Researcher: The target is the cysteine-rich CPCC domain-containing protein from Bacteria.
Target sequence: MMQEKESRLPCPCCESLTIGVRDDYEICPVCGWEDDPVQSDDPTFAGGANQSSLNEARKHWQTTRTKVH
Starting antibody, heavy then light variable domain, each chain numbered sequentially: VH: EVQLVESGGGLVQPGGSLRLSCAASGFTIPINNLHWVRQAPGKGLEWVAVIFPSLGTTAYADSVKGRFTISADTSKNTAYLQMNSLRAEDTAVYYCARMTLDSLILMEYWGQGTLVTVSS VL: DIQMTQSPSSLSASVGDRVTITCRASQDIRDMLAWYQQKPGKAPKLLIYSADILLSGVPSRFSGSGSGTDFTLTISSLQPEDFATYYCQQEKHRKQTFGQGTKVEIK

The predicted pose of the binder on its target:
């Protein structure tokens, strides 16, 4: 098994390859989602490291990308 | 020619308000993030706030939370810092900065700053 | 919040000296650390990101090292234009923080 030392993982919200280590409160520089493991485990939970829930953020991200394009 | 230009600084009394602007040119917003960083005379850098325009998410340093509001108008390619209830310790040069840290390419730009003086 | 502590606060050095500046994070930030240079009256300038990657155009005499909580900026042979103040910054959380700075002065 070969792994790139600097390979990146998808952000839980926007799926950009920006996260170095999952579940460690790392900020995604593309969308601004902070990778809170509680909010990843329960996508309906609001008020963690992010004020909105992961479900709400994903929905907002899809809407924003459509308007920007 | 990427540029960030701050404006709106000046002299204001304690308890007053100011609105700073950060106009971007040479690139298109929405770009990943925009920060305000301040530096009091003779002191170090202090991060103040960030906005990620795509989700509208923001964060603030504890020293300004509740008094300052960061916003962006992507149609004008401009970010703002609304500063209310100003105190003498808010006296500083205020820089706006774009800090884009993707997994492959770092792009970073700073303005030249705008001076805010809070004094009686 | 992640606190960043730089050491020393200031130092005096001669042209040609090897200079070492340290930065400690209050919690593990892996390699998510940047180094900036600032000259009087100017905006800060990014030198190094991800702890050890030089930005394009930065002289090779600058290097960064470390991971976790302890980081080092090294200038292998100090030049006249390197007299400035240097800051570290953590890049991990949405709320970002700078070290208090290290002023490098002519001896």
């Amino acid at each position: 098994m070969m792994q790139e030392k600097e390979s990146r993982l998808p952000c839980p919200c926007c799926e950009s390859l920006t996260i170095g280590v999952r579940d460690d409160y790392e900020i995604c520089p593309v969308c601004g989602w902070e990778d809170d493991p509680v909010q990843s485990d329960d996508p309906t939970f609001a008020g963690g490291a992010n004020q909105s829930s992961l479900n709400e953020a994903r929905k907002h991200w899809q809407t924003t990308r459509t308007k920007v394009h | 020619e990427v540029q960030l230009v701050e404006s709106g600084g000046g002299l204001v009394q304690p308890g007053g308000s100011l609105r700073l602007s950060c106009a971007a040119s040479g690139f298109t917003i929405p770009i990943n993030n925009l920060h305000w960083v301040r530096q009091a005379p003779g002191k170090g850098l202090e991060w103040v706030a960030v906005i990620f325009p795509s989700l509208g998410t923001t964060a603030y340093a504890d020293s300004v939370k509740g008094r300052f509001t960061i916003s962006a108008d992507t149609s004008k390619n401009t970010a703002y810092l609304q500063m209310n209830s100003l105190r003498a310790e808010d006296t500083a040069v205020y820089y706006c900065a774009r800090m884009t840290l993707d997994s492959l390419i770092l792009m970073e730009y700073w303005g030249q700053g705008t001076l805010v003086t809070v004094s009686s | 919040d992640i606190q960043m502590t730089q050491s020393p606060s200031s130092l005096s050095a001669s042209v040609g000296d090897r200079v070492t500046i340290t930065c400690r994070a209050s919690q593990d930030i892996r390699d998510m650390l940047a180094w900036y240079q600032q000259k009087p009256g100017k905006a800060p300038k990014l030198l190094i990101y991800s702890a050890d990657i030089l930005l394009s155009g930065v002289p090779s005499r600058f290097s960064g090292s470390g991971s976790g909580t302890d980081f080092t900026l090294t200038i292998s042979s100090l030049q006249p234009e390197d007299f400035a103040t240097y800051y570290c910054q953590q890049e991990k959380h949405r709320k970002q923080t700078f070290g208090q700075g290290t002023k490098v002065e002519i001896k």
Every complex here is a computer model, and every statement about binding is a prediction drawn from such models, not a measurement.
The first variant carries three changes: heavy I to Y at position 29 (CDR-H1), heavy S to D at position 103 (CDR-H3) and light K to R at position 92 (CDR-L3). Heavy I29 and S103 have no steady contact with the target. Light K92 forms a salt bridge with the target's D24, bonds to D24's backbone, and pairs backbone to backbone with I27. What happens?

Modeller: The modelled interface improves, so all three changes are carried forward. The pose shifts, and heavy Y29 now lies against the target's R65, T66 and K67. Light R92 hydrogen-bonds to the backbone of D24 and Y25, while heavy D103 still touches nothing steadily. Y29's larger aromatic side chain probably helps cover that stretch of target, but the three changes came together, so none can take the credit.

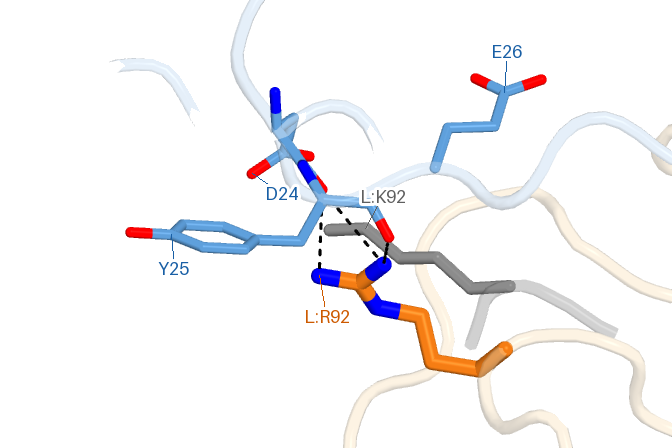
Light K92R near the target's D24, Y25 and E26, with the old side chain in gray, the new one in orange and the target's residues in blue. Dashes in these pictures mark polar contacts in a single prediction; the description keeps to bonds found in a majority of the models.

Researcher: Next, four changes to that design: heavy Y to F at position 29, N to L at position 32 and N to R at position 33, all in CDR-H1, plus light R to K at position 92. Heavy N32 bonds to the target's V30 backbone and touches W61; N33 bonds to the backbone of P29 and V30. Y29 and R92 have the contacts you just described.

Modeller: This variant is expected to be a much weaker binder, and the running best stays. The pose moves again. Heavy F29 and R33 lose steady contact, L32 only rests against the target's V30, and light K92 keeps a salt bridge with D24 but not the backbone bonds. A likely factor is the loss of the two asparagines' bonds to the target's backbone, since leucine's side chain cannot hydrogen-bond at all. The variant doesn't separate the four effects.

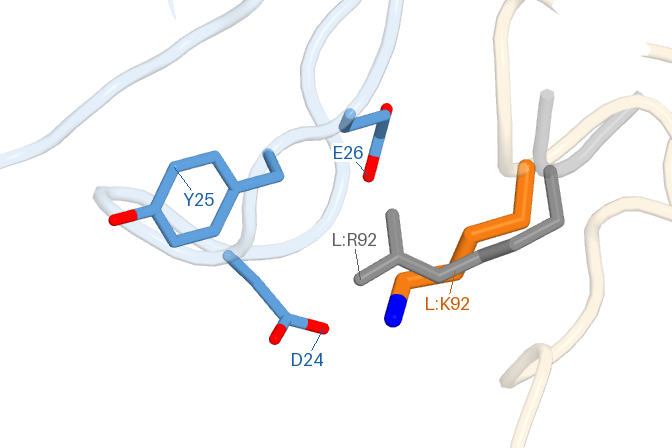
Light R92K near the target's D24, Y25 and E26.

Researcher: Then heavy P to K at position 30 (CDR-H1), with three light CDR-L2 changes: S to D at position 50, I to V at position 53 and L to G at position 54. Heavy P30 sits against the target's V68. Light S50 hydrogen-bonds to R8, I53 rests on R8, and L54 touches nothing steadily.

Modeller: Predicted binding is reduced, so none of these is kept. Yet there are new contacts: light D50 forms a salt bridge with the target's R8, light D31 forms one with K5, and heavy K30 pairs through its backbone with T66. Light V53 moves to K5, and G54 stays idle. The contacts don't explain the result. One possible cost is the loss of the nonpolar contact between P30 and V68.

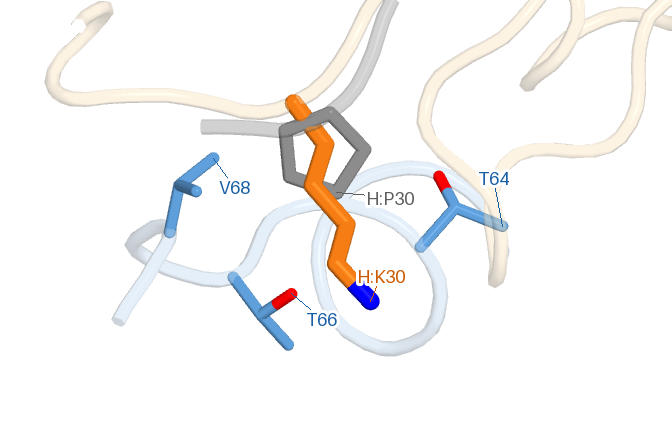
Heavy P30K near the target's T64, T66 and V68.

Researcher: What about heavy F to S at position 52 (CDR-H2), with L to G at position 104 and L to W at position 106 in CDR-H3? F52 lies on the target's C31 and G32. L104 makes slight contact with K5 and L17, and L106 with K5.

Modeller: By the score it is far inferior to the running best, which stays in place. Heavy S52 only grazes C31 and G32, and G104 reaches nothing. W106 finds M2 and P29, and the light chain gains polar contacts with the target's K5, but these don't rescue the variant. Serine is small and polar, so it probably can't replace the broad nonpolar surface of phenylalanine, though the CDR-H3 changes may share the blame.

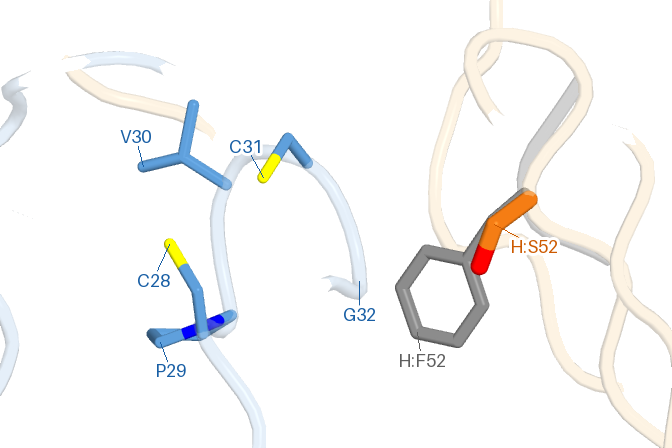
Heavy F52S near the target's C28, P29, V30, C31 and G32.

Researcher: Now a single change, heavy T to W at position 28 in CDR-H1. T28 touches the target's K67 and pairs backbone to backbone with V68.

Modeller: The modelled interface deteriorates badly, and T28 stays. W28 has no steady contact, and the pose shifts around it: heavy Y29 leaves R65 and K67 for V68, and N33 loses its bond to V30's backbone. Tryptophan is probably too bulky for this spot. Here the loss belongs to one change.

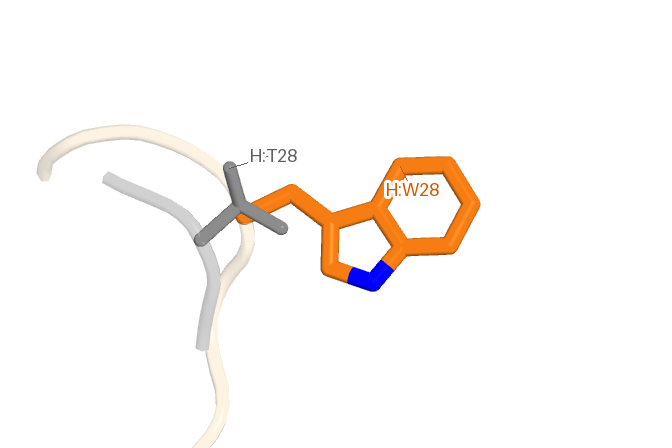
Heavy T28W, with the old binder laid onto the new pose; no target residue is close enough to be drawn.

Researcher: Another single change: heavy M to I at position 99 in CDR-H3, where M99 rests on the target's P29.

Modeller: This variant is superior by the score and becomes the running best, now with I99. The contacts don't show why. I99 only skims P29, and light R92 loses its bond to Y25's backbone. All that can be said is that this position accepts a branched nonpolar side chain in place of methionine.

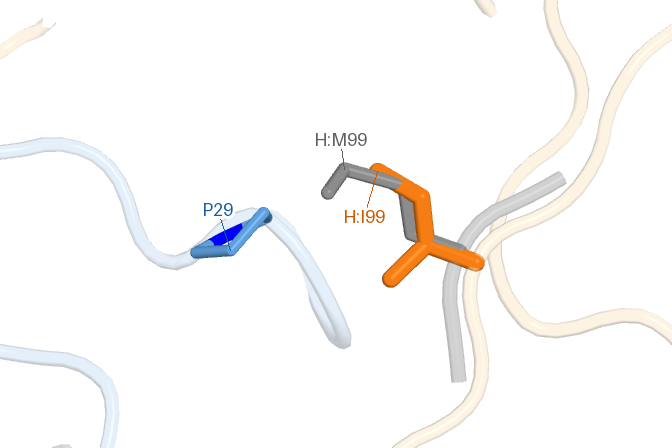
Heavy M99I near the target's P29.

Researcher: Heavy L to R at position 55, in CDR-H2? L55 sits against the target's G32, W33 and A57.

Modeller: It is expected to be a far weaker binder, so L55 remains. R55 still touches the same three residues and even adds a hydrogen bond to S52, so the contact list alone would mislead. The likely problem is a positive charge placed where the surroundings, W33 and A57 especially, are largely nonpolar.

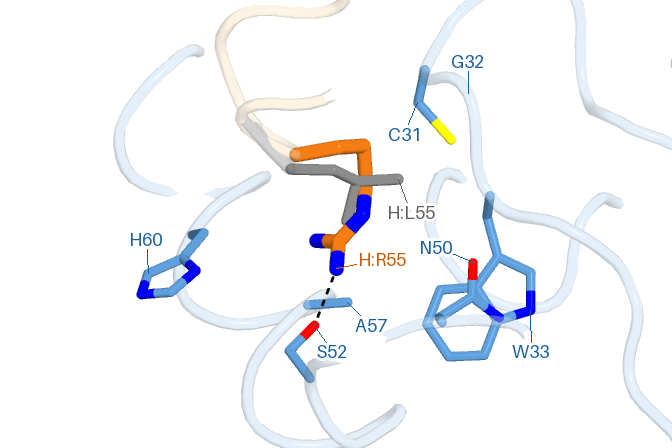
Heavy L55R near the target's C31, G32, W33, N50, S52, A57 and H60.

Researcher: And light H to G at position 93 in CDR-L3? H93 makes only slight contact with the target's I27.

Modeller: Predicted binding is essentially unchanged, and the running best keeps H93. G93 makes the same slight contact with I27, and heavy F52 picks up V30. The histidine side chain was probably contributing little.

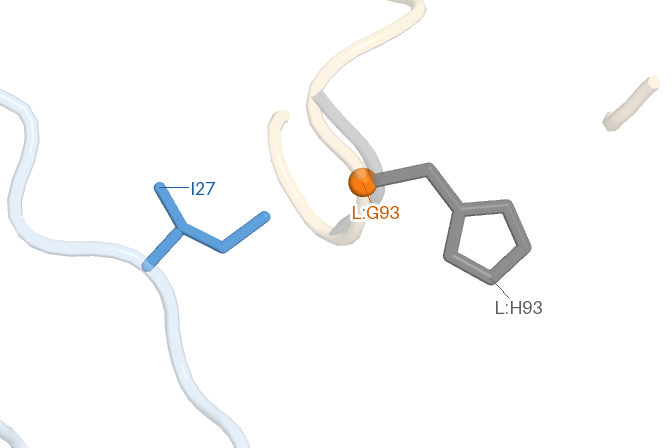
Light H93G near the target's I27.

Researcher: Heavy Y to F at position 29 came up earlier among other changes. What does it do alone, given that Y29 lies against the target's R65, T66 and K67?

Modeller: It makes no real difference by the score, and Y29 stays. F29 still covers R65 and K67, and light R92 regains its bond to Y25's backbone. The aromatic ring probably matters more here than the hydroxyl. That also suggests the earlier four-change loss came mostly from its other changes, although the background has since changed at position 99.

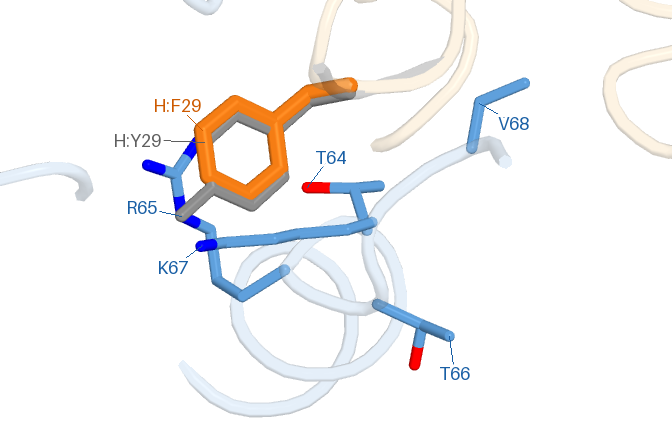
Heavy Y29F near the target's T64, R65, T66, K67 and V68.

Researcher: Now four changes: heavy L to D at position 101 (CDR-H3), and light R to N at position 30, M to L at position 32 (both CDR-L1) and L to E at position 55 (CDR-L2). Heavy L101 touches the target's S16. Light R30 has salt bridges with D24 and E26 but lies close to the like-charged R8; M32 rests on E26, and L55 has no steady contact.

Modeller: The modelled interface improves, and all four changes enter the running best. Heavy D101 hydrogen-bonds to the target's S16, also touches V30, and bonds through its own backbone to R65. Light N30 hydrogen-bonds to D24 and E26, L32 stays on E26, and E55 remains idle. Swapping R30 for a neutral side chain probably relieves the repulsion from R8 while keeping polar contact with both acids. The share of each change is unknown.

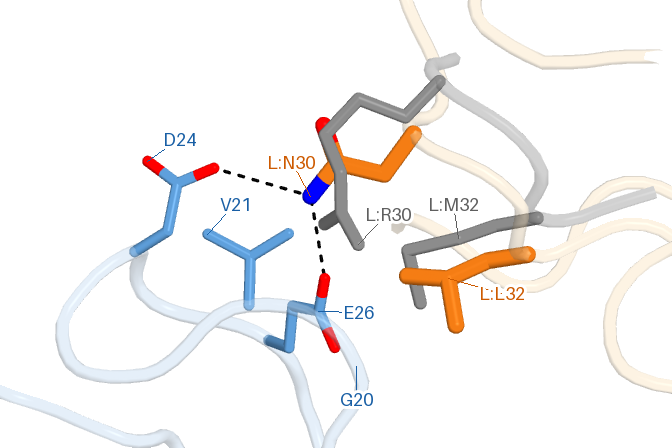
Light R30N and M32L near the target's G20, V21, D24 and E26.

Researcher: Next, heavy Y to I at position 29, N to H at position 32, N to Y at position 33 and F to V at position 52. Y29 covers the target's R65 and K67, N32 bonds to V30's backbone and touches W61, N33 bonds to the backbone of P29 and V30, and F52 lies on V30, C31 and G32.

Modeller: Predicted binding is greatly reduced, and nothing is carried forward. The pose shifts. Heavy I29 only brushes T64 and T66, H32 keeps W61 but not the backbone bond, and V52 is left with slight contact at C31. Y33 gains surface contact with P29, C31 and G32 in exchange for its predecessor's backbone bonds. Valine is smaller than phenylalanine, so weaker cover at position 52 probably contributes, but four changes are tangled here.

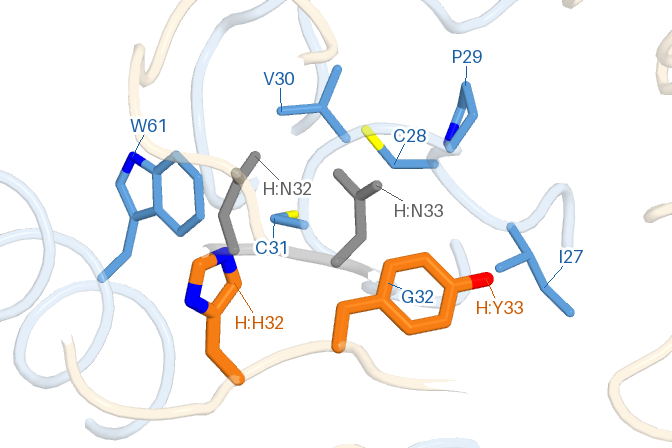
Heavy N33Y and N32H near the target's I27, C28, P29, V30, C31, G32 and W61.

Researcher: A single change again: light N to F at position 30, where N30 hydrogen-bonds to the target's D24 and E26.

Modeller: This variant is inferior by the score, so N30 stays. F30 rests against D24 but cannot hydrogen-bond through its side chain, and light R92 loses its salt bridge with D24. A nonpolar ring is probably a poor partner for two acids.

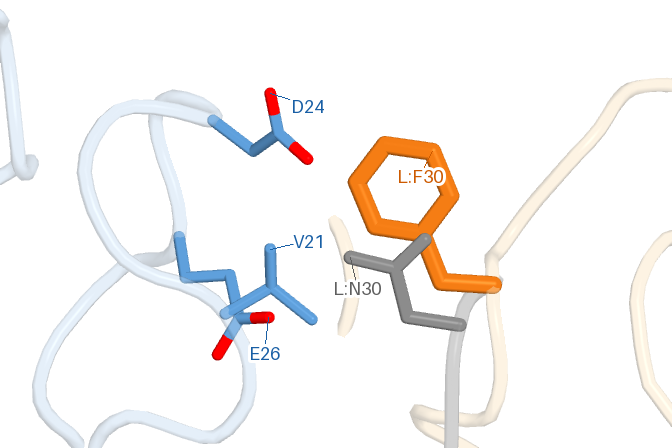
Light N30F near the target's V21, D24 and E26.

Researcher: What about heavy F to N at position 27, Y to D at position 29 and D to T at position 101? F27 grazes the target's V68, Y29 covers R65 and K67, and D101 has its contacts with S16, V30 and R65.

Modeller: It is expected to be a weaker binder, and the running best holds. N27 touches nothing steadily, D29 only grazes R65, and T101 keeps V30 but loses S16 and R65. Heavy T28 also lets go of K67 and V68, and N32 of V30's backbone. The small D29 probably covers the target less well than an aromatic ring, though the changes can't be separated.

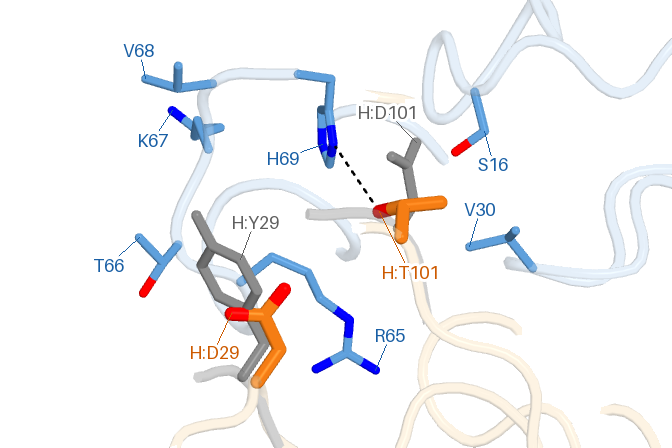
Heavy D101T and Y29D near the target's S16, V30, R65, T66, K67, V68 and H69.

Researcher: Then heavy T to V at position 28 and Y to Q at position 29, with light S to P at position 50. T28 touches the target's K67 and pairs with V68's backbone, Y29 covers R65 and K67, and S50 hydrogen-bonds to R8.

Modeller: Predicted binding is about level, and the running best is left as it was. V28 only grazes T66, and heavy P30 loses V68. Q29, however, touches R65 and T66 and hydrogen-bonds to T66's backbone, while light P50 rests on R8. Q29's new polar bond may offset some of the losses.

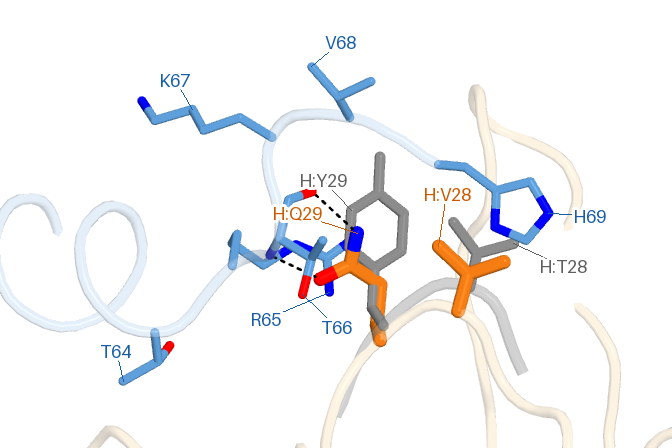
Heavy Y29Q and T28V near the target's T64, R65, T66, K67, V68 and H69.

Researcher: Heavy D to L at position 101, with light L to I at position 32 and I to A at position 53? D101 has the contacts already described, L32 rests on the target's E26, and I53 on R8.

Modeller: The modelled interface deteriorates, and none of the three is kept. L101 still touches S16 but makes no hydrogen bond to it, and the contacts with V30 and R65 are gone. I32 stays on E26, A53 barely reaches K5, and heavy F52 loses V30. Leucine's inability to hydrogen-bond S16 is a likely factor, with the light-chain changes as possible partners.

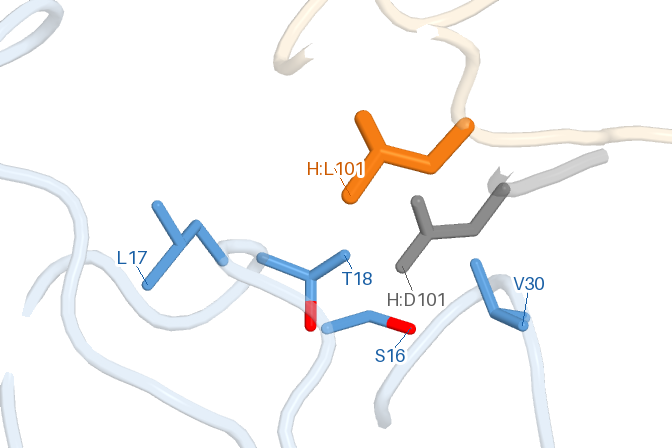
Heavy D101L near the target's S16, L17, T18 and V30.

Researcher: And heavy G to Y at position 26, N to H at position 33 and F to L at position 52? G26 has no steady contact, N33 bonds to the backbone of the target's P29 and V30, and F52 lies on V30, C31 and G32.

Modeller: By the score it is far inferior, and the running best stands. Y26 touches nothing steadily, and H33 keeps both backbone bonds. L52 holds only G32, N32 loses V30 and W61, and S54 loses its bond to W61's backbone. Leucine lacks phenylalanine's flat ring and probably covers this patch less well, but Y26 could also be disruptive.

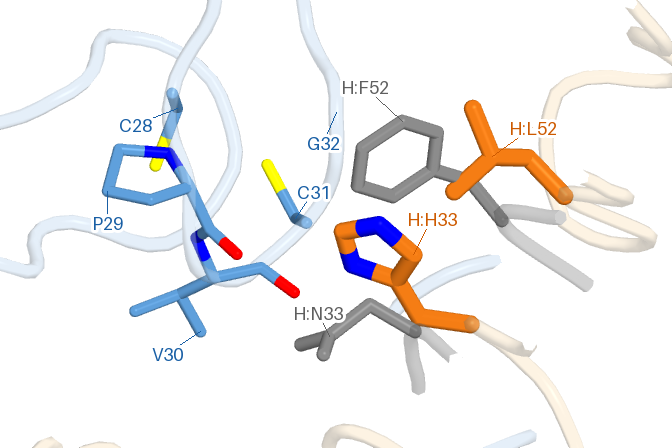
Heavy F52L and N33H near the target's C28, P29, V30, C31 and G32.

Researcher: So which design ends up best?

Modeller: The one carrying heavy I29Y, M99I, L101D and S103D, and light R30N, M32L, L55E and K92R. It is predicted to bind far better than the starting antibody.
Final design, heavy then light variable domain: VH: EVQLVESGGGLVQPGGSLRLSCAASGFTYPINNLHWVRQAPGKGLEWVAVIFPSLGTTAYADSVKGRFTISADTSKNTAYLQMNSLRAEDTAVYYCARITDDDLILMEYWGQGTLVTVSS VL: DIQMTQSPSSLSASVGDRVTITCRASQDINDLLAWYQQKPGKAPKLLIYSADILESGVPSRFSGSGSGTDFTLTISSLQPEDFATYYCQQERHRKQTFGQGTKVEIK

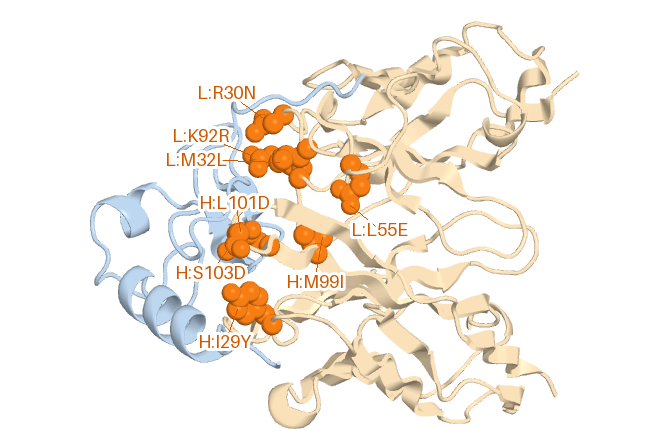
The whole final complex, with the target in pale blue, the binder in pale orange and the side chains that differ from the start as orange spheres.

Researcher: What does this target want from a binder?

Modeller: The predictions favor a heavy chain that sets nonpolar side chains against the target's 29–33 stretch and W33. Position 55 wants leucine: arginine alone costs a great deal. Position 52 seems to want phenylalanine, since serine, valine and leucine all appear in badly losing variants, though never alone.

In CDR-H1, position 28 should stay small, because tryptophan alone is very damaging, while valine is tolerated in company. Position 29 accepts tyrosine or phenylalanine, and perhaps glutamine, to cover R65 to K67. Asparagines at 32 and 33 reach the target's backbone at P29 and V30. Every variant that replaces them loses, but always alongside other changes, and histidine at 33 keeps the bonds.

At heavy 101, aspartate suits S16, with the same doubt about combined changes. On the light chain, the acids D24 and E26 favor polar or positive partners: asparagine at 30, where phenylalanine alone is worse, and arginine at 92. Position 93 matters little.

What to avoid is a charge in the nonpolar patch at heavy 55, bulk at heavy 28 and a nonpolar ring facing the acids. Nor should contacts simply be counted: R55 gains one and is still predicted to be much worse, while I99 loses contact and is predicted to be better.